# Mutations in a minibinder against the molybdopterin synthase sulfur carrier subunit

Target, the molybdopterin synthase sulfur carrier subunit from Agaricomycetes: MSITPQHTTEITVLYFAGASTATGLSSQQIQLPAPPSEPFKLSQLSALLVSLHPATNISKVLETSQWSVDAEMVDDPNAVVLKGGEEVAIIPPVSGG

Starting minibinder, 88 residues: SIILTRRVRILGWNVLIKLMNRKGKLSALVVVRKGDITEMVFFDDINKLLGFLDEKDRKKLRKAIEEGRYEEIVELLEKYARRLAEAQ

Here is the predicted structure of the unmutated complex.
């Protein structure tokens, strides 16, 4: 039995509306790729999510979705560093326009 | 930029409403949460709320948007949030 004492950078992604339909999930625990010397930015999460859901149209959904981190709307994903423990929501806009 | 944030408790649900101005256009985030259940709805154009309101409330929303009556817009978003919570 091997027990790893190292903290891993893990977040929870919540999928709503078309994001949930595209992935087939309402939520997902995600281990971030974490080189120790480089912070992981929210702007990098989009590509990771696409790589985790390759047979889906999630990339198209993400193009028009808003992001939130711990229920705070994000204006600039490049300005947000994910440290682990965050709740990141993928919020496509309401359809019907 | 954020215009108004409203946090209320409605029928046992924690409700968060954010009204925002993005590039001169009103948008809104509605979050309803109770225990493990969370729903989030994003209006990229506040006019999309019209589709969820009865005729009297549509007139109120149009007037509130036209006149910049942001508190009234949030009140209508609260009405929507109640229905969203009841649908869970």
């Amino acid at each position: 039995m091997s027990i790893t004492p190292q903290h891993t950078t893990e977040i929870t992604v919540l999928y709503f509306a078309g994001a949930s339909t595209a992935t087939g999930l309402s939520s997902q625990q995600i281990q971030l790729p974490a080189p120790p010397s480089e912070p992981f930015k929210l702007s990098q999460l989009s590509a990771l999510l696409v790589s985790l859901h390759p047979a889906t149209n999630i990339s198209k959904v993400l193009e028009t979705s808003q992001w939130s981190v711990d229920a705070e709307m994000v204006d600039d994903p490049n300005a947000v560093v994910l440290k682990g423990g965050e709740e990141v929501a993928i919020i496509p806009p309401v359809s019907g326009g | 930029s954020i215009i108004l944030t409203r946090r209320v408790r409605i029928l046992g649900w924690n409700v968060l409403i954010k009204l925002m101005n993005r590039k001169g256009k009103l948008s809104a985030l509605v979050v309803v949460r109770k225990g493990d259940i969370t729903e989030m709805v994003f209006f990229d154009d506040i006019n999309k709320l019209l589709g969820f309101l009865d005729e009297k409330d549509r007139k109120k929303l149009r007037k509130a948007i036209e006149e910049g009556r942001y508190e009234e817009i949030v009140e209508l978003l609260e009405k929507y949030a109640r229905r969203l919570a009841e649908a869970q």

The target site combines hydrophobic strand residues (F16, A89, I91), nearby polar Q66 and E87, a loop spanning A71 to D75, and the tail from P93 to G97. The binder meets it mainly with strands 2 to 4 and helix 1.

All structures and effects come from comparing computed models, and none is measured. Each mutant is built on and compared with the template, the best design so far, initially the starting sequence.

## M40D

Binder M40, on strand 4, rests against target F16, A89 and I91. Put simply, M40D is predicted to make the binder stick far less tightly. No reliable complex emerges, probably because burying a carboxylate in this hydrophobic patch is costly. The template keeps M40.

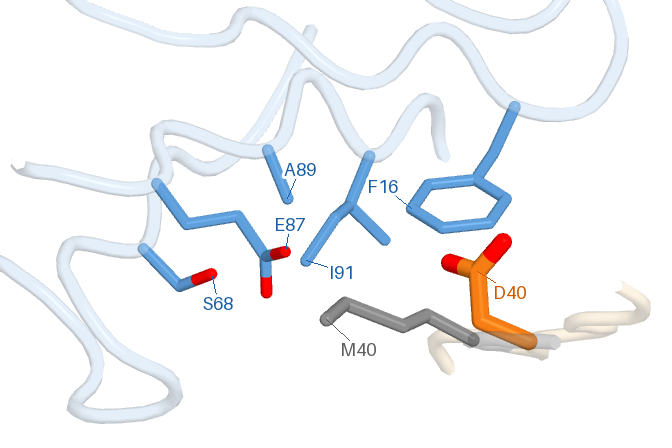
M40D (old side chain gray, new orange) with target F16, A89 and I91 (blue). The close-ups each come from a single predicted structure, whose polar contacts are dashed; some don't hold up in repeat predictions, and the text doesn't count them.

## F42R

Binder F42, on strand 4, touches target Q66 and P93 and shares a backbone hydrogen bond with V94. F42R within the binding region strongly disfavors predicted binding. The mutant cannot be placed reliably, suggesting that a charged group substitutes poorly for the ring. F42 stays.

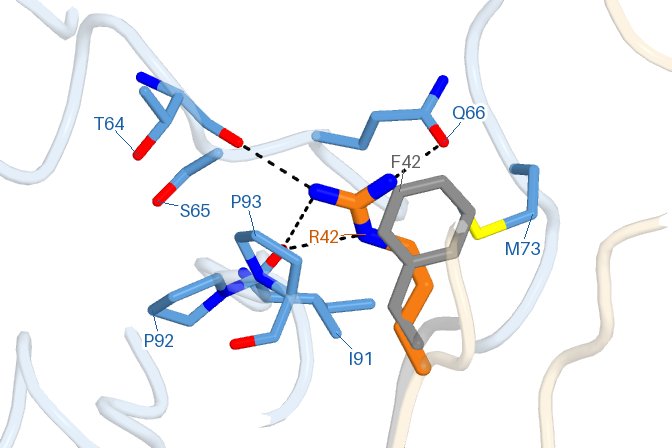
F42R with target Q66, M73, I91 and P93.

## F43Q

Binder F43, also on strand 4, lies against target V94. F43Q is worth a look, because it greatly impairs modelled binding. Docking becomes uncertain, perhaps because glutamine offers valine little nonpolar surface. F43 is retained.

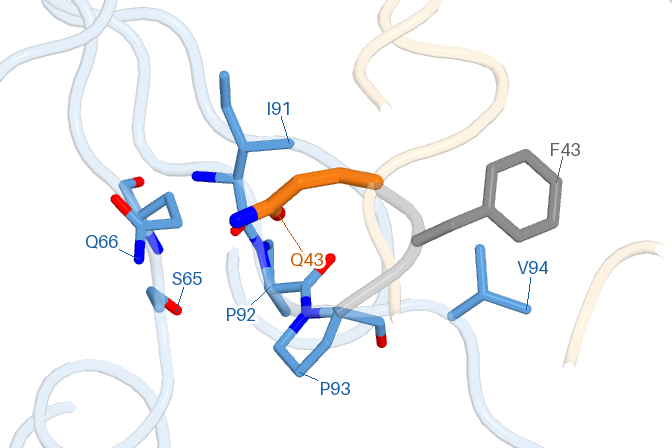
F43Q, laid onto the template's pose, with target P93 and V94.

## R33Q

The binder is altered by R33Q on strand 3, where arginine forms a salt bridge with target E87. Its predicted grip is thereby loosened. Q33 finds no lasting partner; binder K18 loses its hydrogen bond to target A71, and K48 replaces F52 against target V94. The missing charge pair is the likely cause, and R33 stays.

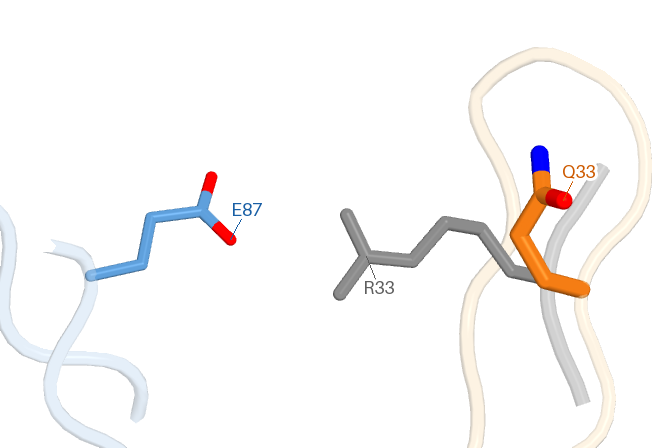
R33Q with target E87.

## L29F

Binder L29, on strand 3, contacts target M73. L29F probably makes little difference to predicted binding. The ring additionally reaches target Q66 and I91, while binder K18 trades its A71 hydrogen bond for contact with M73. Gains and losses may cancel, and L29 is kept.

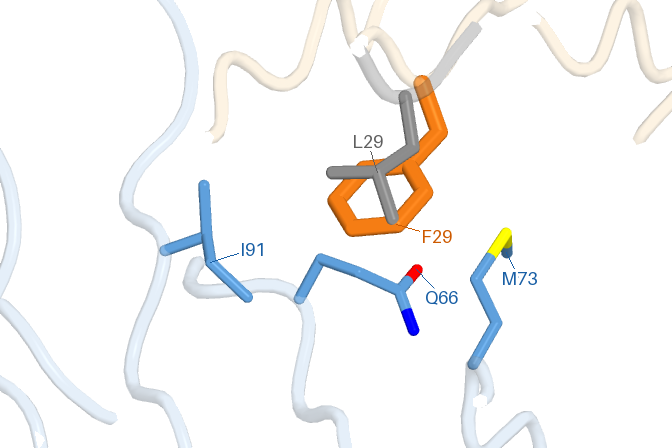
L29F with target Q66, M73 and I91.

## R33H, F42M and F52I

Binder R33 pairs with target E87, F42 meets Q66, P93 and V94, and F52 on helix 1 touches V94. Together, R33H, F42M and F52I are expected to make the binder stick far less tightly. No dependable arrangement results, and the loss cannot be assigned to one mutation. None is kept.

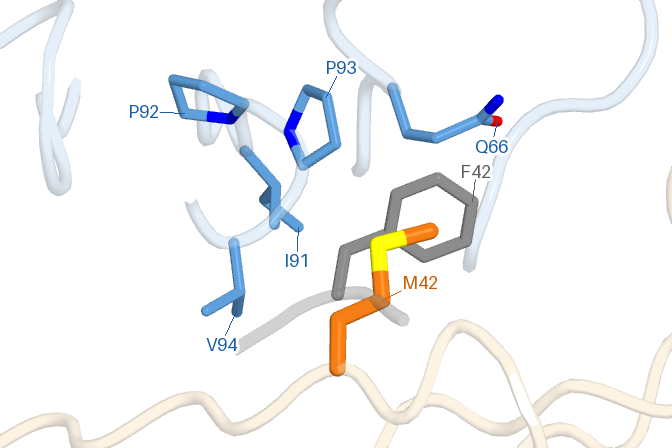
F42M with target Q66, P93 and V94.

## M40F

Binder M40 covers target F16, A89 and I91. M40F at this part of the interface disfavors computed binding. The binder's placement becomes uncertain although the residue remains hydrophobic, so the patch may suit a flexible chain better than a rigid ring. M40 stays.

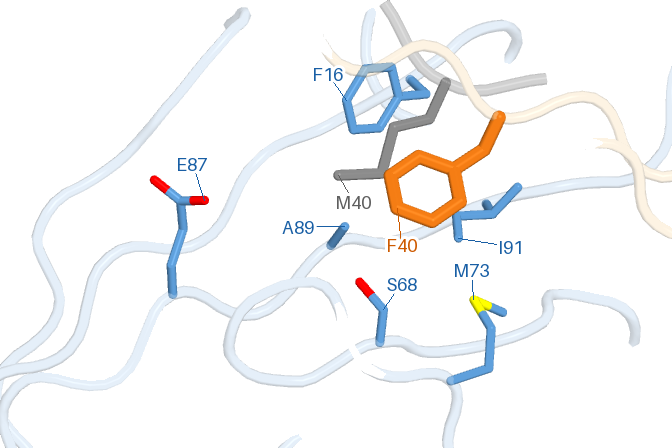
M40F with target F16, A89 and I91.

## T38I

Binder T38, on strand 4, only grazes target F16. T38I merits a look, because it hardly moves predicted binding. Isoleucine settles against target L14 and F16, but extra packing here apparently adds little. The template is unchanged.

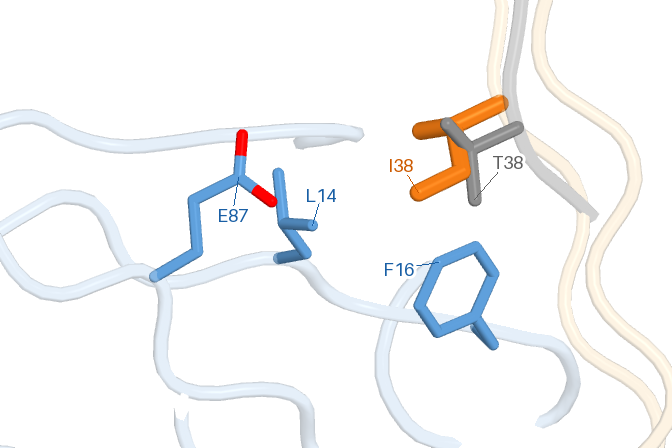
T38I with target L14 and F16.

## K18Y, R22E and R33A

The binder is altered by K18Y, R22E and R33A, at residues that form salt bridges with target E72, D75 and E87, respectively; K18 also bonds to the A71 backbone. Its modelled grip is greatly loosened. No reliable complex forms, plausibly because three positive charges vanish and a negative one faces an acidic surface. All are dropped.

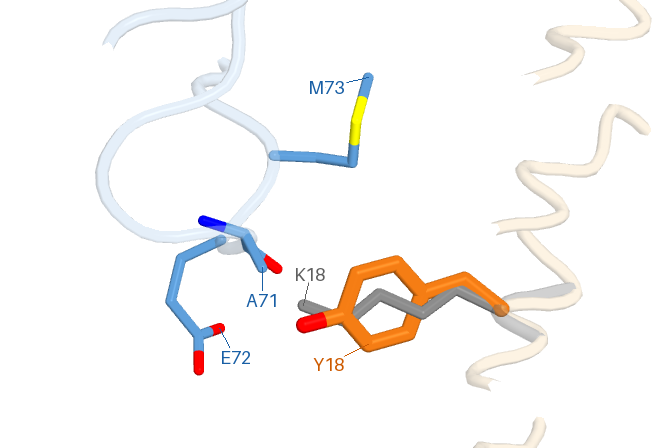
K18Y, laid onto the template's pose, with target A71, E72 and M73.

## L16W

Binder L16, on strand 2, brushes target A71. L16W probably leaves predicted binding about the same. Tryptophan contacts target E72 and binder K18 reaches M73, but K18 loses its bonds to A71 and E72, and R22 its bridge to D75. New packing may offset the lost polar contacts. L16 remains.

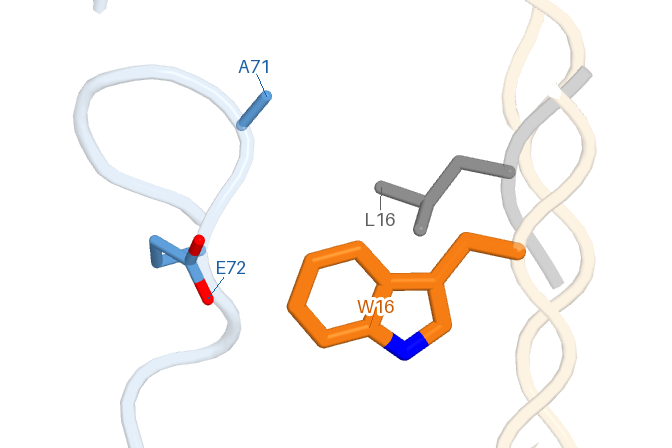
L16W with target A71 and E72.

## L4E

Binder L4, on strand 1, has no persistent target contact. Put simply, L4E is predicted to leave the binder sticking much as before. Glutamate also finds no partner, which likely explains the tolerance. It is not carried forward.

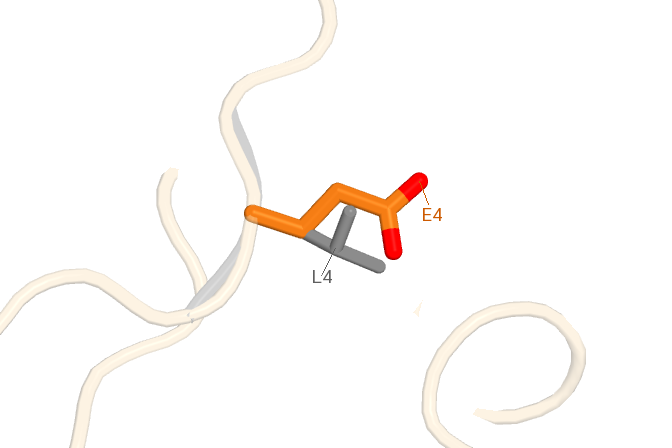
L4E, with the old binder laid onto the new pose and no target residue close enough to draw.

## I37K, E66K and A85I

Binder I37 (strand 4), E66 (helix 2) and A85 (helix 3) all lack stable target contacts. Together, I37K, E66K and A85I strongly favor predicted binding, and this mutant becomes the template.

The new residues also lack stable contacts, yet the interface shifts. Binder T38 now rests on target F16, F42 and D44 leave P93, and F42 loses its backbone bond to V94. These changes do not readily explain the gain. Added positive charge may complement the acidic target, but this mutant alone cannot separate the three mutations.

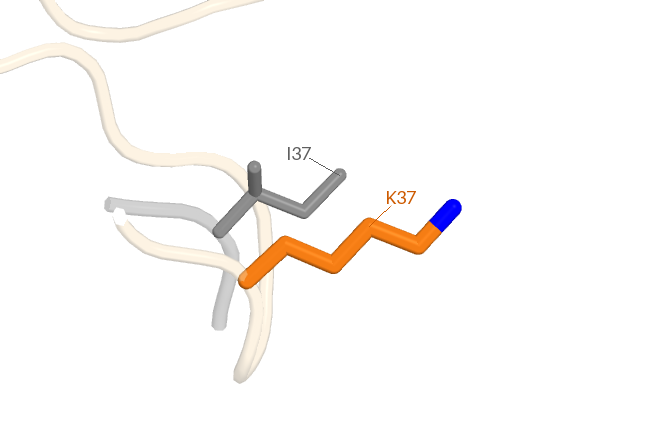
I37K, with no target residue close enough to draw.

## K18E, R22L and E39Q

In this template, binder K18 bonds to target A71 and E72, R22 bonds to Q66 and D75, and E39 skims F16. The combination K18E, R22L and E39Q is worth examining, because it severely impairs computed binding. Docking is unresolved, possibly reflecting lost salt bridges and repulsion from target E72. The template stands.

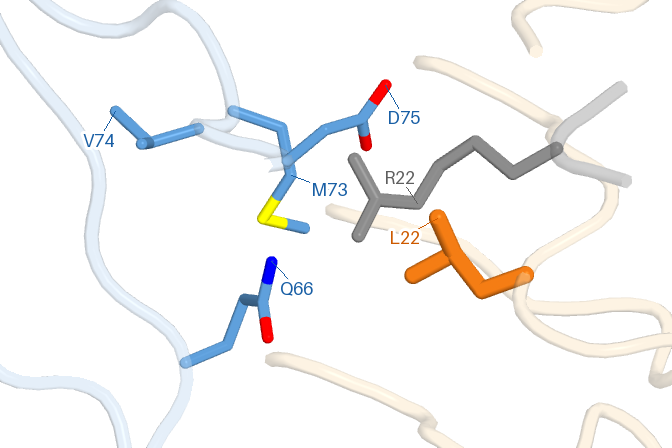
R22L with target Q66 and D75.

## F52H

The binder is altered by F52H, where phenylalanine leans on target V94. Its predicted grip stays about as it was. Histidine only grazes target V94 and S95, suggesting that close packing here is dispensable. The template keeps F52.

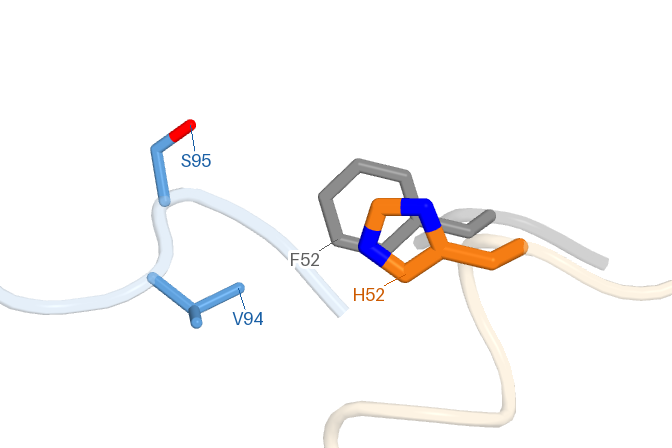
F52H with target V94 and S95.

## K18M, R22F and F43M

Binder K18 engages target A71 and E72, R22 engages Q66 and D75, and F43 touches V94. K18M, R22F and F43M together probably impair binding, by a large predicted margin. M18 contacts target A71 and F22 lies along M73, V74 and D75, while M43 has no stable partner and binder K48 leaves G96. Nonpolar contact may substitute poorly for salt bridges, though F43M could also be responsible. None is kept.

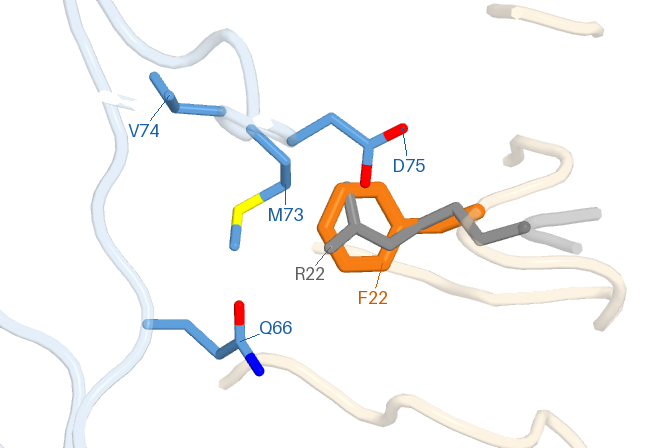
R22F with target M73, V74 and D75.

## K66E

Binder K66 makes no lasting target contact, and K66E restores the starting residue. Put simply, the reversion is predicted to make the binder stick far less tightly. E66 likewise has no partner, while binder F42 regains its backbone bond to target V94. This isolates K66 as important in this template, perhaps through long-range electrostatics or an effect on the binder's fold. K66 stays.

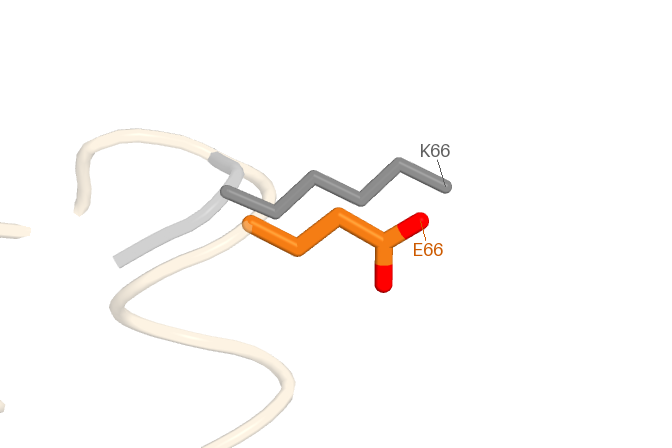
K66E, with no target residue close enough to draw.

## F42Q

Binder F42 now sits against target Q66, M73 and I91. F42Q within the binding region strongly disfavors modelled binding. Glutamine still touches Q66 and I91 and gains hydrogen bonds to the I91 and V94 backbones, but loses M73. Binder F52 reaches target G97, and K48 leaves G96. The added bonds apparently cannot replace aromatic packing, and F42 is retained.

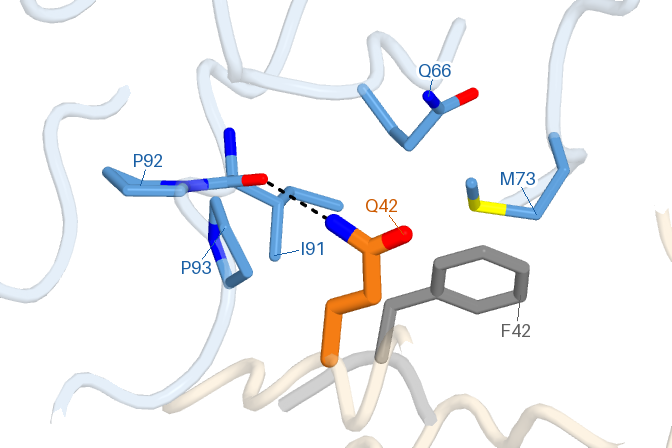
F42Q with target Q66, M73 and I91.

## R22N, E39W and K48N

Binder R22 bonds to target Q66 and D75, E39 brushes F16, and K48 on helix 1 contacts G96. The set R22N, E39W and K48N deserves a look, because it greatly impairs predicted binding. The mutant has no dependable placement; losing the D75 salt bridge or crowding F16 could contribute. All three are discarded.

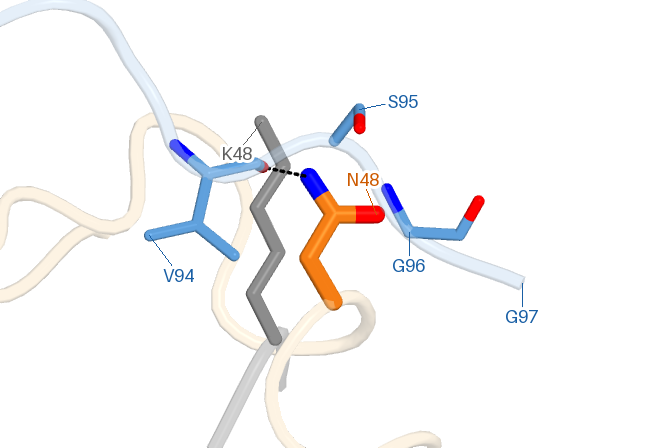
K48N with target V94, S95, G96 and G97.

## S27A

The binder is altered by S27A, at a strand 3 position without stable target contact. Its predicted grip is thereby tightened, and the mutant becomes the template. Alanine has no lasting partner either, but binder T38 now reaches target L14. The effect is presumably indirect, perhaps a small adjustment of the sheet.

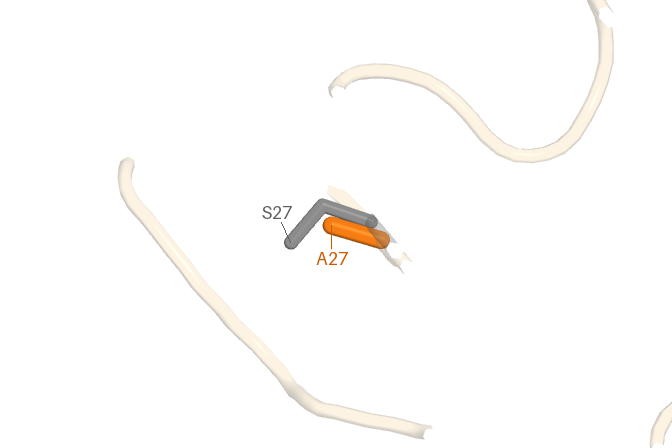
S27A, with no target residue close enough to draw.

## Final design: S27A, I37K, E66K and A85I

The best design overall: SIILTRRVRILGWNVLIKLMNRKGKLAALVVVRKGDKTEMVFFDDINKLLGFLDEKDRKKLRKAIKEGRYEEIVELLEKYARRLIEAQ

It is predicted to bind far better than the starting design, with a confidently modelled interface.

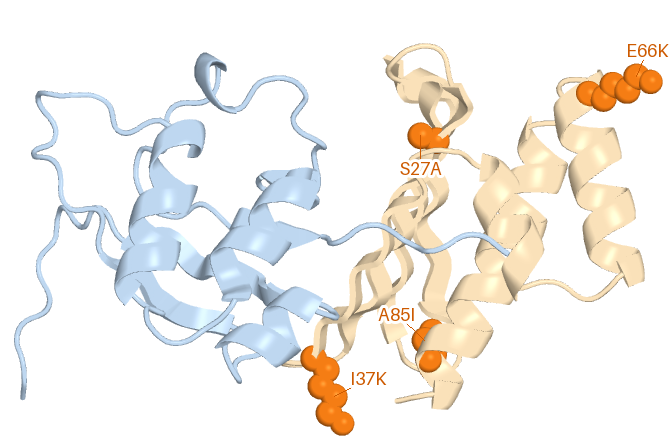
The final complex, with the target pale blue, the binder pale orange and the mutated side chains as orange spheres.

## What this target wants from a binder

The predictions favor a hydrophobic center on binder strand 4: flexible methionine at 40 against target F16, A89 and I91, phenylalanine at 42 against Q66, M73 and I91, and phenylalanine at 43 against V94.

Around it they favor positive side chains, with binder R33, K18 and R22 facing target E87, E72 and D75. Only R33 is tested alone, and L16W loses the other two bridges without a net penalty. Away from direct contact, the models prefer lysine at 66 and alanine at 27; the separate contributions of K37 and I85 are unknown.

Extra packing at binder positions 16, 29 and 38 brings no clear predicted gain, and position 52 tolerates histidine. The predictions argue against charged or polar replacements in the hydrophobic center, phenylalanine at 40, glutamate at 66, and removing several basic residues at once.